The surface this binder covers is a stretch of beta strands and adjoining loops on a bacterial DUF1122 domain-containing protein, where isoleucines and aromatic rings lie among charged side chains. The binder is a 69-residue minibinder that meets it with two helices and the loop between them.

Target sequence: MIVMDIRKLDGYKYKNYFIKLIKFEKGRFKEERNFIFSLYKDNEIIEEFFLYGKIFFGREYYRPWLEIAYNEKFKNYEIVMNFIKPFLELMPNNCHVMINYDFSMYKILLYKQPEETWIGKLLLSCGFKNLKNWYIPEGYKEGFYKLQGEKGG

Starting binder sequence: MKTKSERKEEKIREALDIVSKVENELIDELAKAMGKDDVEDPEVRPRAVGISNTLSGILMKEIAKILKE

A model of the two together, with the target as the first chain:
Amino acid sequence: MIVMDIRKLDGYKYKNYFIKLIKFEKGRFKEERNFIFSLYKDNEIIEEFFLYGKIFFGREYYRPWLEIAYNEKFKNYEIVMNFIKPFLELMPNNCHVMINYDFSMYKILLYKQPEETWIGKLLLSCGFKNLKNWYIPEGYKEGFYKLQGEKGG
Amino acid sequence: MKTKSERKEEKIREALDIVSKVENELIDELAKAMGKDDVEDPEVRPRAVGISNTLSGILMKEIAKILKE
């Protein structure tokens, strides 16, 4: 049984920022949950940041996994990291995570291993391993640039 | 009285509701067209996931527009 409940992160604060749960709903697939959090600074919603994600609990041929995306135009990576981290810490062992990344990170990954990036380092610090770059070149839209990790076990 | 941030939240919730309804309708029609009654059917699920991913991309663009208003 998966014991992850991201609704507990509603109102989570770091410095003068907090996230607010905009929606949490069952998805169309069995055990799928969809969510969106917005980010506030000084009680005002920040126009360039949101966390969007899907949580799947296993069918027998799926490992449990979490997909998180953030708006690539929001460049305050300290804030992004500190609001992604609590989600990663809630994930049980033997699950996957996929984090969308922007085109600037794609350029870095042409020459560096995922573990050398800020996203990769964040994943490692939260117990994830076997980092994989899900990159589909040329003509691909946002969302096809994902860094995948597997949490211990 | 609603603040600008509160109005943006309401617009985001409305967009989520609309996209969710469209997703459900499209996936229901997909399964029906394939003669199946279960979205988890091995033939239906990959196509349904494709629909869901496409709508998620559209939703992300709409949320970005709302936040910039």
């Amino acid at each position: 049984m998966i014991v992850m409940d991201i609704r507990k992160l509603d109102g989570y604060k770091y410095k003068n920022y907090f996230i607010k749960l905009i929606k949490f709903e069952k998805g169309r697939f069995k055990e799928e949950r969809n969510f969106i959090f917005s980010l506030y600074k000084d009680n005002e919603i920040i126009e360039e940041f949101f966390l969007y994600g899907k949580i799947f609990f296993g069918r027998e041929y799926y490992r449990p996994w979490l997909e998180i995306a953030y708006n690539e135009k929001f460049k305050n990576y300290e804030i992004v990291m500190n609001f992604i981290k609590p989600f990663l810490e809630l994930m049980p062992n033997n699950c996957h995570v996929m984090i969308n990344y922007d085109f600037s990170m794609y350029k870095i990954l042409l020459y560096k291993q995922p573990e050398e990036t800020w996203i990769g380092k964040l994943l490692l610090s939260c117990g994830f391993k076997n980092l994989k770059n899900w990159y589909i070149p040329e003509g691909y839209k946002e969302g096809f640039y994902k860094l995948q990790g597997e949490k211990g076990g | 009285m609603k603040t600008k941030s509160e109005r943006k939240e309401e617009k985001i919730r409305e967009a989520l509701d609309i996209v969710s309804k469209v997703e459900n309708e499209l996936i229901d029609e997909l399964a029906k067209a394939m003669g199946k009654d279960d979205v988890e059917d091995p033939e239906v699920r990959p196509r349904a996931v494709g629909i869901s991913n496409t709508l998620s991309g559209i939703l992300m663009k709409e949320i970005a527009k709302i936040l910039k208003e």

All structures and binding outcomes here come from computation, and none has been measured. Each design is made from the current lead, the best design up to that point, and compared with it. The starting binder is the first lead. Replacements are always in the binder, and target residues are labelled as such.

## Design 1

Q: What does R13->T/V39->E/S52->T do to the starting binder?

A: It is expected to hurt. In the lead, R13 on helix 1 hydrogen-bonds to the backbone of target I22, loop residue V39 rests on target R28 and F29, and S52 on helix 2 hydrogen-bonds to target K54. The variant has no reliable modelled placement, so its contacts are unknown.

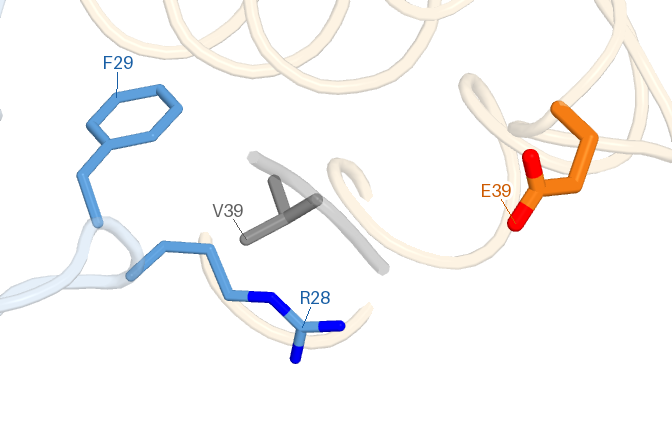
V39->E overlaid on the lead's pose near target R28 and F29, with the old side chain gray, the new one orange and target residues blue. Here and below, any dashes link polar atoms that lie close in one sampled model; the text counts only contacts that most of the models share.

## Design 2

Q: How does D28->R/L59->Y/L67->I fare?

A: These replacements are expected to hurt, and no dependable pose emerges. D28 forms a salt bridge with target R28, so an arginine there may be repelled. The leucines could matter too: L59 lies against target Y52, and L67 against target I45, E47 and F50.

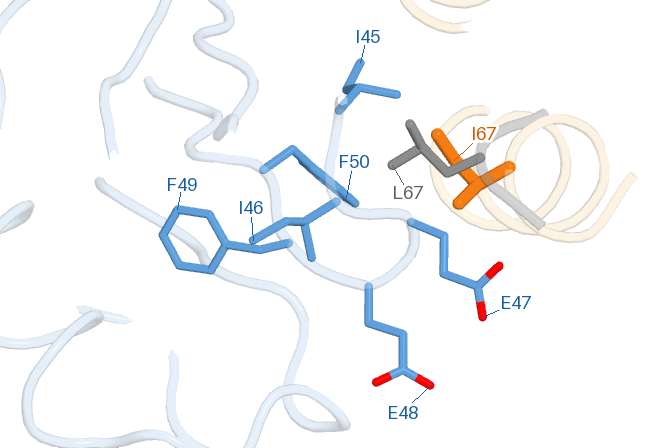
L67->I overlaid on the lead's pose beside target I45, E47 and F50.

## Design 3

Q: What follows from placing an aspartate on each helix, E9->D/S56->D?

A: The pair is expected to hurt. E9 pairs with target K20 and hydrogen-bonds to target Y40, while S56 hydrogen-bonds to target Y52 and K54. Aspartate could in principle serve these partners, but the variant cannot be placed reliably, and the old contacts do not explain the result.

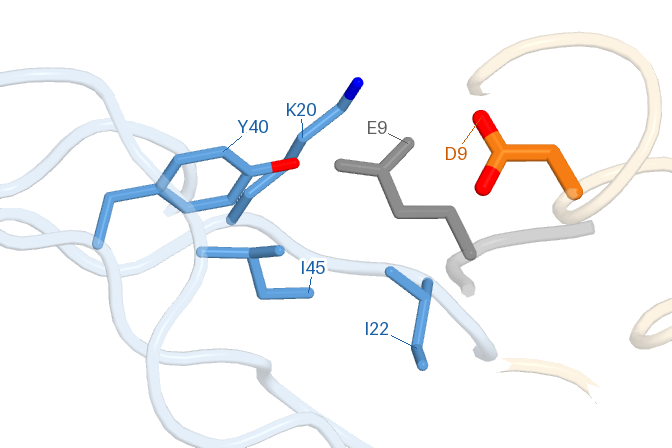
E9->D with target K20, I22, Y40 and I45.

## Design 4

Q: Does S5->V/R13->Q/L67->R help or hurt?

A: It is expected to hurt, and its pose is uncertain. Valine lacks the hydroxyl of S5, which hydrogen-bonds to the backbone of target I45. Glutamine shortens the side chain at target I22, and arginine brings charge where L67 meets target I45 and F50. Any of these could contribute.

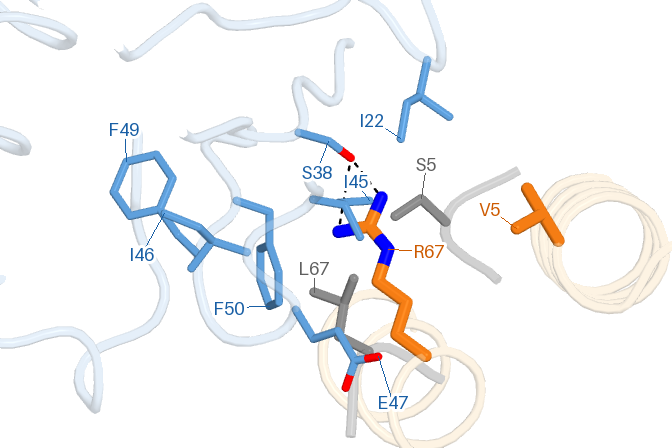
L67->R and S5->V with target residues including I45, E47 and F50.

## Design 5

Q: What is the effect of E9->K/E40->G/R45->I?

A: The set is expected to hurt. The lead has salt bridges from E9 to target K20 and from loop residue E40 to target R59, while R45 leans on target F29 and Y62. Losing both acids is a plausible cause, though there is no trustworthy pose to check.

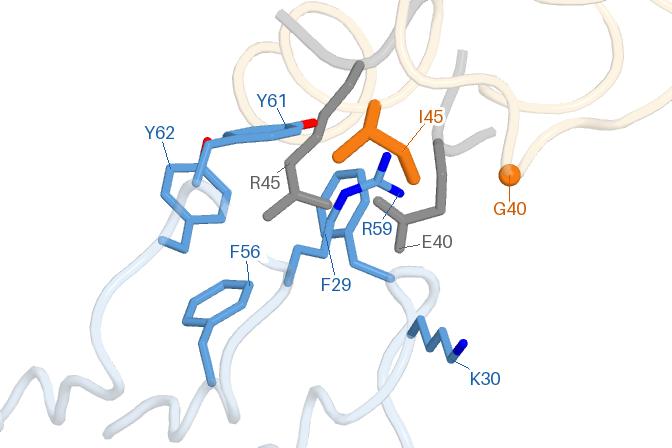
R45->I and E40->G overlaid on the lead's pose near target F29, K30, R59 and Y62.

## Design 6

Q: How does E23->L/E40->K/I63->M compare with the current lead?

A: It is expected to hurt, so the starting binder stays. E23 has no stable partner, and I63 touches target F50. Lysine at position 40 would face target R59 with a like charge, a possible penalty, but the new arrangement is unresolved.

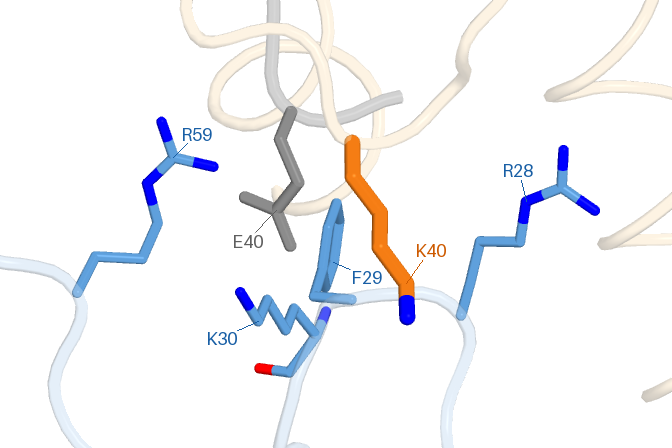
E40->K overlaid on the lead's pose near target F29, K30 and R59.

## Design 7

Q: What happens with E9->D/L16->M/G57->M?

A: This combination is expected to help greatly, and it becomes the current lead. The shorter D9 keeps the links to target K20 and Y40 and adds a hydrogen bond to target S38. M16 retains leucine's contacts with target K23 and I36 and also reaches target E25 and N34. On helix 2, M57 settles against target Y140 and F144, where glycine had no lasting contact.

Flexible, nonpolar methionine suits aromatic rings, so broader packing may explain the gain, but no single replacement can take the credit.

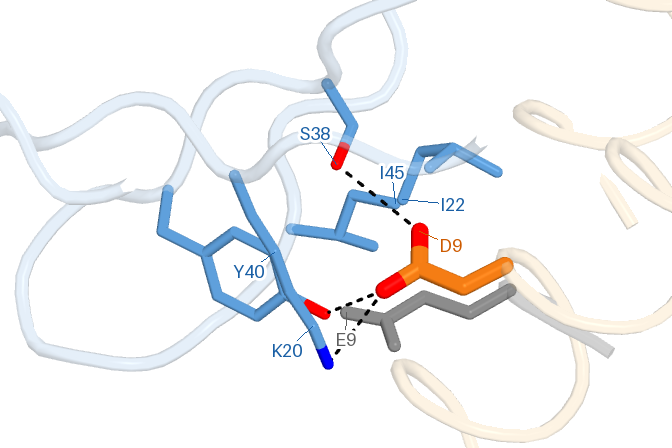
E9->D with target K20, I22, S38 and Y40.

## Design 8

Q: What does R13->D/E23->V/I63->V do to this lead?

A: It is expected to hurt badly, leaving no reliable pose. R13 reaches the backbone of target I22 and lies along target K23, which a short aspartate may not manage. Valine may also fill less space than I63 does against target I36 and F50. E23 only grazes target R28.

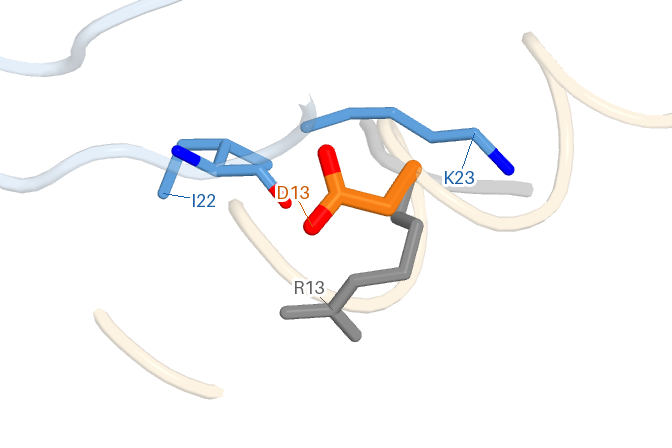
R13->D overlaid on the lead's pose beside target I22 and K23.

## Design 9

Q: How does K8->Y/E40->M turn out?

A: The two are expected to hurt a great deal. In the lead, K8 rests on target I45 and E40 hydrogen-bonds to the backbone of target K30. A bulky ring on helix 1 or the loss of the loop's acid could be responsible, but the variant's placement is too uncertain to tell.

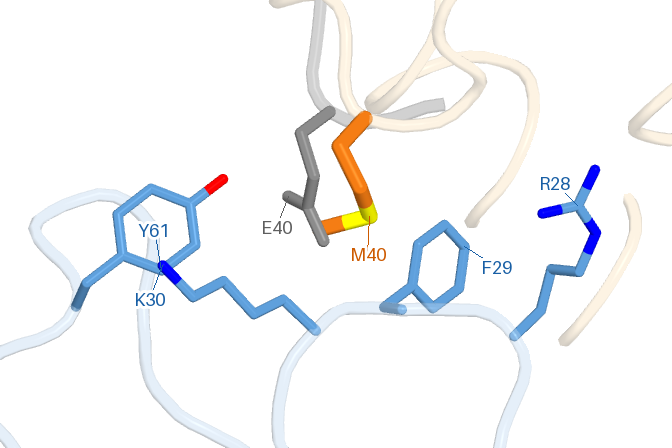
E40->M overlaid on the lead's pose near target R28, F29 and K30.

## Design 10

Q: What comes of V49->T/M57->G, both on helix 2?

A: They are expected to hurt. Threonine only brushes target F29, where valine sat against the ring, and glycine gives up target Y140 and F144. This fits a useful role for M57, although the accompanying replacement prevents a clean test. Elsewhere, R13 loses its packing with target K23.

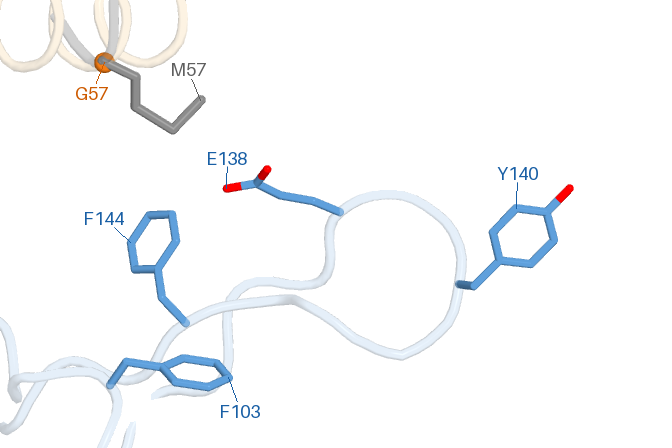
M57->G with target F103, E138, Y140 and F144.

## Design 11

Q: Does E23->K/L59->M help or hurt?

A: It is expected to help, and both replacements are carried forward. Binder K23 lightly touches target N34 instead of target R28, and M59 lies on target Y52 as leucine did. These small changes do not clearly explain the gain. It may come partly from the loop, where V39 now meets target R28 and E40 meets target F29.

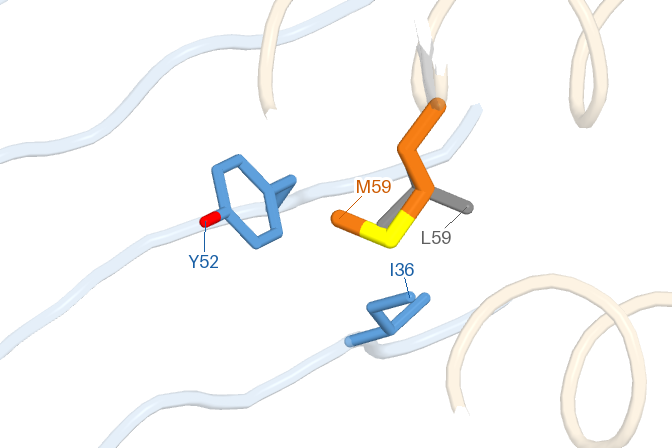
L59->M with target I36 and Y52.

## Design 12

Q: What is the effect of K23->P/D28->F, both on helix 1?

A: The pair is expected to hurt severely, with no credible pose. Binder K23 makes little contact, but proline lacks the backbone hydrogen a helix needs and may distort it. Phenylalanine, meanwhile, cannot keep the salt bridge from D28 to target R28.

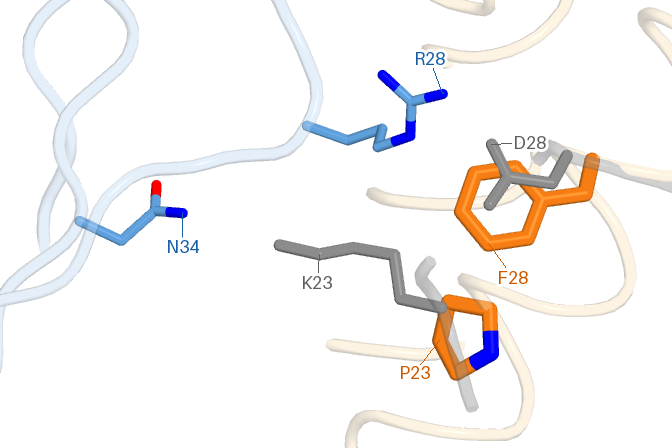
D28->F and K23->P overlaid on the lead's pose near target R28 and N34.

## Design 13

Q: How does R45->Y/V49->H/K68->A fare?

A: It is expected to make little difference, and the current lead stays. Y45 covers target F29 as arginine did, and H49 touches target F56 as well as F29. Alanine removes a positive charge near target K73 and skims target E47. These changes look favorable, so the contacts leave the lack of gain unexplained.

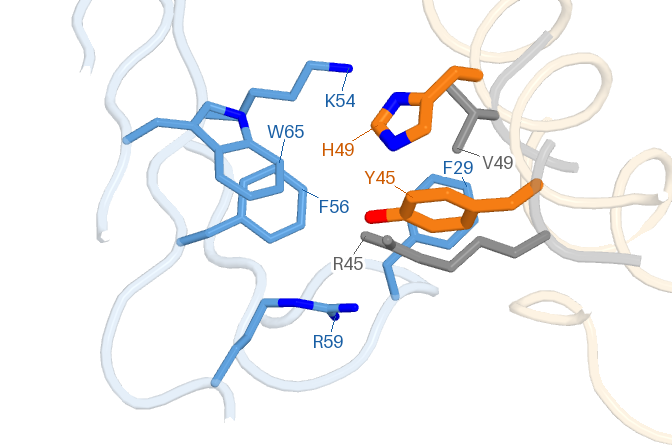
R45->Y and V49->H with target F29, K54, F56 and R59.

## Design 14

Q: What happens with S5->T/I27->L/M57->Y?

A: Together they are expected to hurt greatly. T5 still touches target I45 but loses serine's hydrogen bonds to that residue's backbone and to target E44. L27 adds target F29 to its contact with target R28, and Y57 reaches beyond target F144 to target Y52, A69 and N100.

The binder also shifts, and D9 loses target I22 and S38. The new packing may therefore come at the cost of seating helix 1.

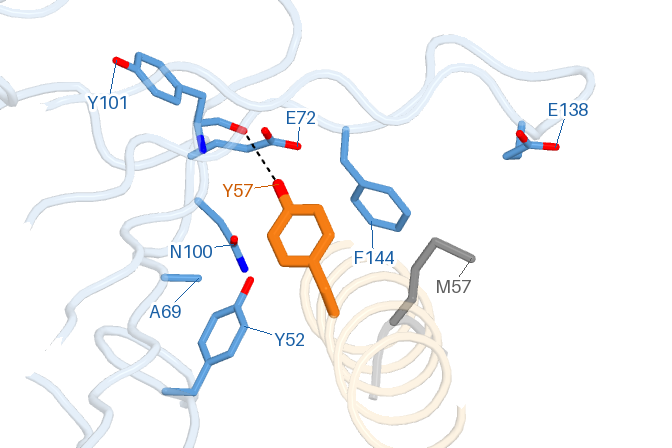
M57->Y with target Y52, A69, N100 and F144.

## Design 15

Q: What do the larger side chains of V39->I/I63->Y do?

A: They are expected to hurt. I39 touches target F29 as well as R28, but Y63 leaves isoleucine's site on target I36 and F50 for target F49. The pose moves, breaking hydrogen bonds from D9 to target S38 and from E40 to the backbone of target K30. Tyrosine may be too bulky for the original site.

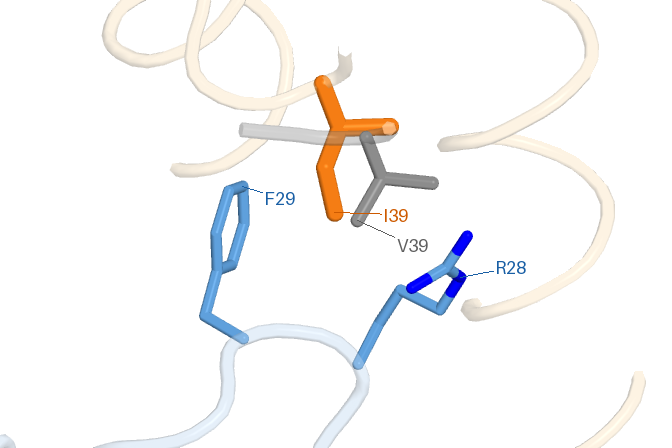
V39->I with target R28 and F29.

## Design 16

Q: How does V49->N/S56->D/E69->S compare with the current lead?

A: The set is expected to help, and it becomes the new lead. D56 keeps serine's hydrogen bond and packing with target Y52 and adds a salt bridge to target K54. N49 loosens the contact with target F29, and terminal S69 drops a faint one with target E47. Binder K23 gains a hydrogen bond to target Y52.

The salt bridge is a plausible contributor, but S56->D is also part of the setback in design 3, so any benefit seems to depend on the surrounding sequence.

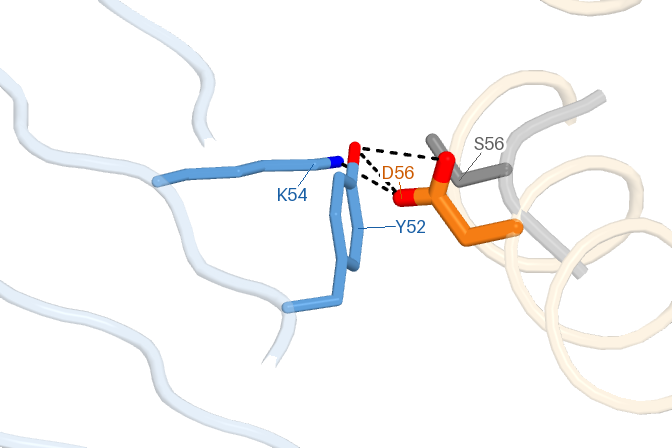
S56->D with target Y52 and K54.

## Design 17

Q: What follows from adding two aromatic rings, I12->W/E40->Y?

A: The change is expected to hurt sharply, and the binder cannot be placed with confidence. I12 fits against target I22 and I36, where tryptophan may be too large. Tyrosine cannot reproduce the salt bridge from E40 to target R59 and may also disturb the hydrogen bond to the backbone of target K30.

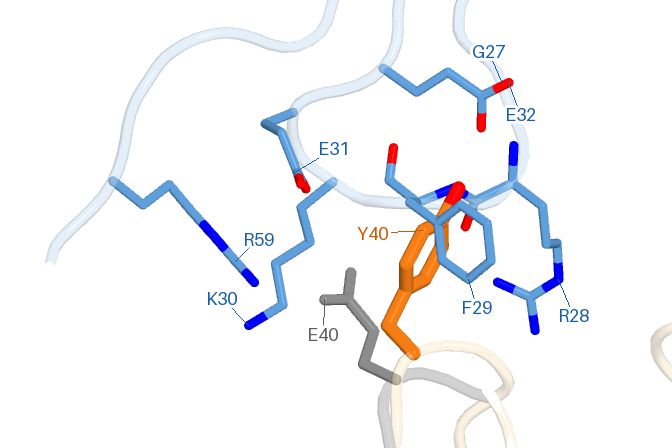
E40->Y overlaid on the lead's pose near target F29, K30, E31 and R59.

## Design 18

Q: How does D9->M/S20->G turn out?

A: It is expected to hurt a great deal. M9 touches target I22 and I45 but forfeits the salt bridge to target K20 and the hydrogen bonds to target S38 and Y40. Glycine loses the hydrogen bond from S20 to target E25 and may loosen helix 1. S5 and K8 also lose contacts, suggesting that nonpolar packing does not make up for these polar links.

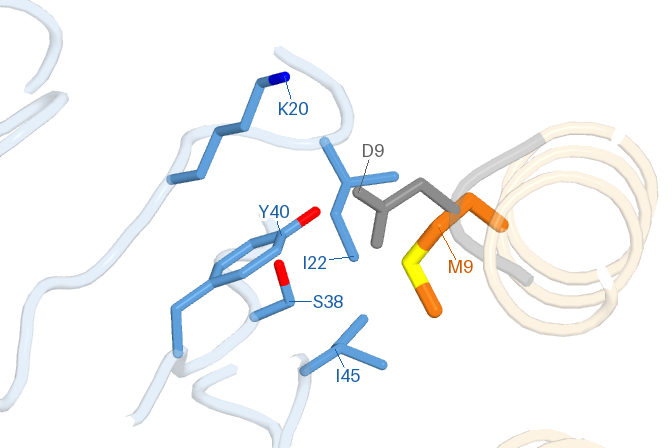
D9->M with target K20, I22, S38, Y40 and I45.

## The overall lead

Design 16 is the best overall, with a confidently modelled interface, and is predicted to be far better than the start. It carries E9->D/L16->M/G57->M from design 7, E23->K/L59->M from design 11, and its own V49->N/S56->D/E69->S.

Final binder sequence: MKTKSERKDEKIREAMDIVSKVKNELIDELAKAMGKDDVEDPEVRPRANGISNTLDMIMMKEIAKILKS

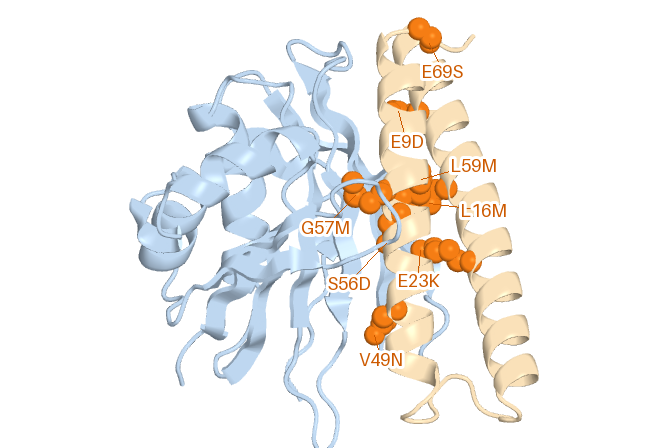
The final complex, with the target pale blue, the binder pale orange and side chains that differ from the start as orange spheres.

## What this target wants

Because the replacements come in groups, preferences at single positions are inferences. On helix 1, the predictions favor an acid at position 9, where aspartate can engage target K20, S38 and Y40. They also favor nonpolar I12 and M16 over target I36, with S5, R13 and S20 supplying hydrogen bonds. Near the binder's loop, they favor D28 facing target R28 and E40 facing target K30 and R59.

On helix 2, the favored pattern is aspartate at 56 beside target Y52 and K54, methionine at 57 against target Y140 and F144, and medium-sized nonpolar residues at 59, 60, 63 and 67 around target F50 and Y52. Positions 45, 49, 68 and 69 appear more tolerant.

The predictions disfavor designs that remove the acids at 9, 28 or 40, replace S5 or R13, put proline or glycine within helix 1, or place large aromatic rings at 12, 57 or 63. Added packing is favored only in designs that keep the polar contacts of helix 1 in place.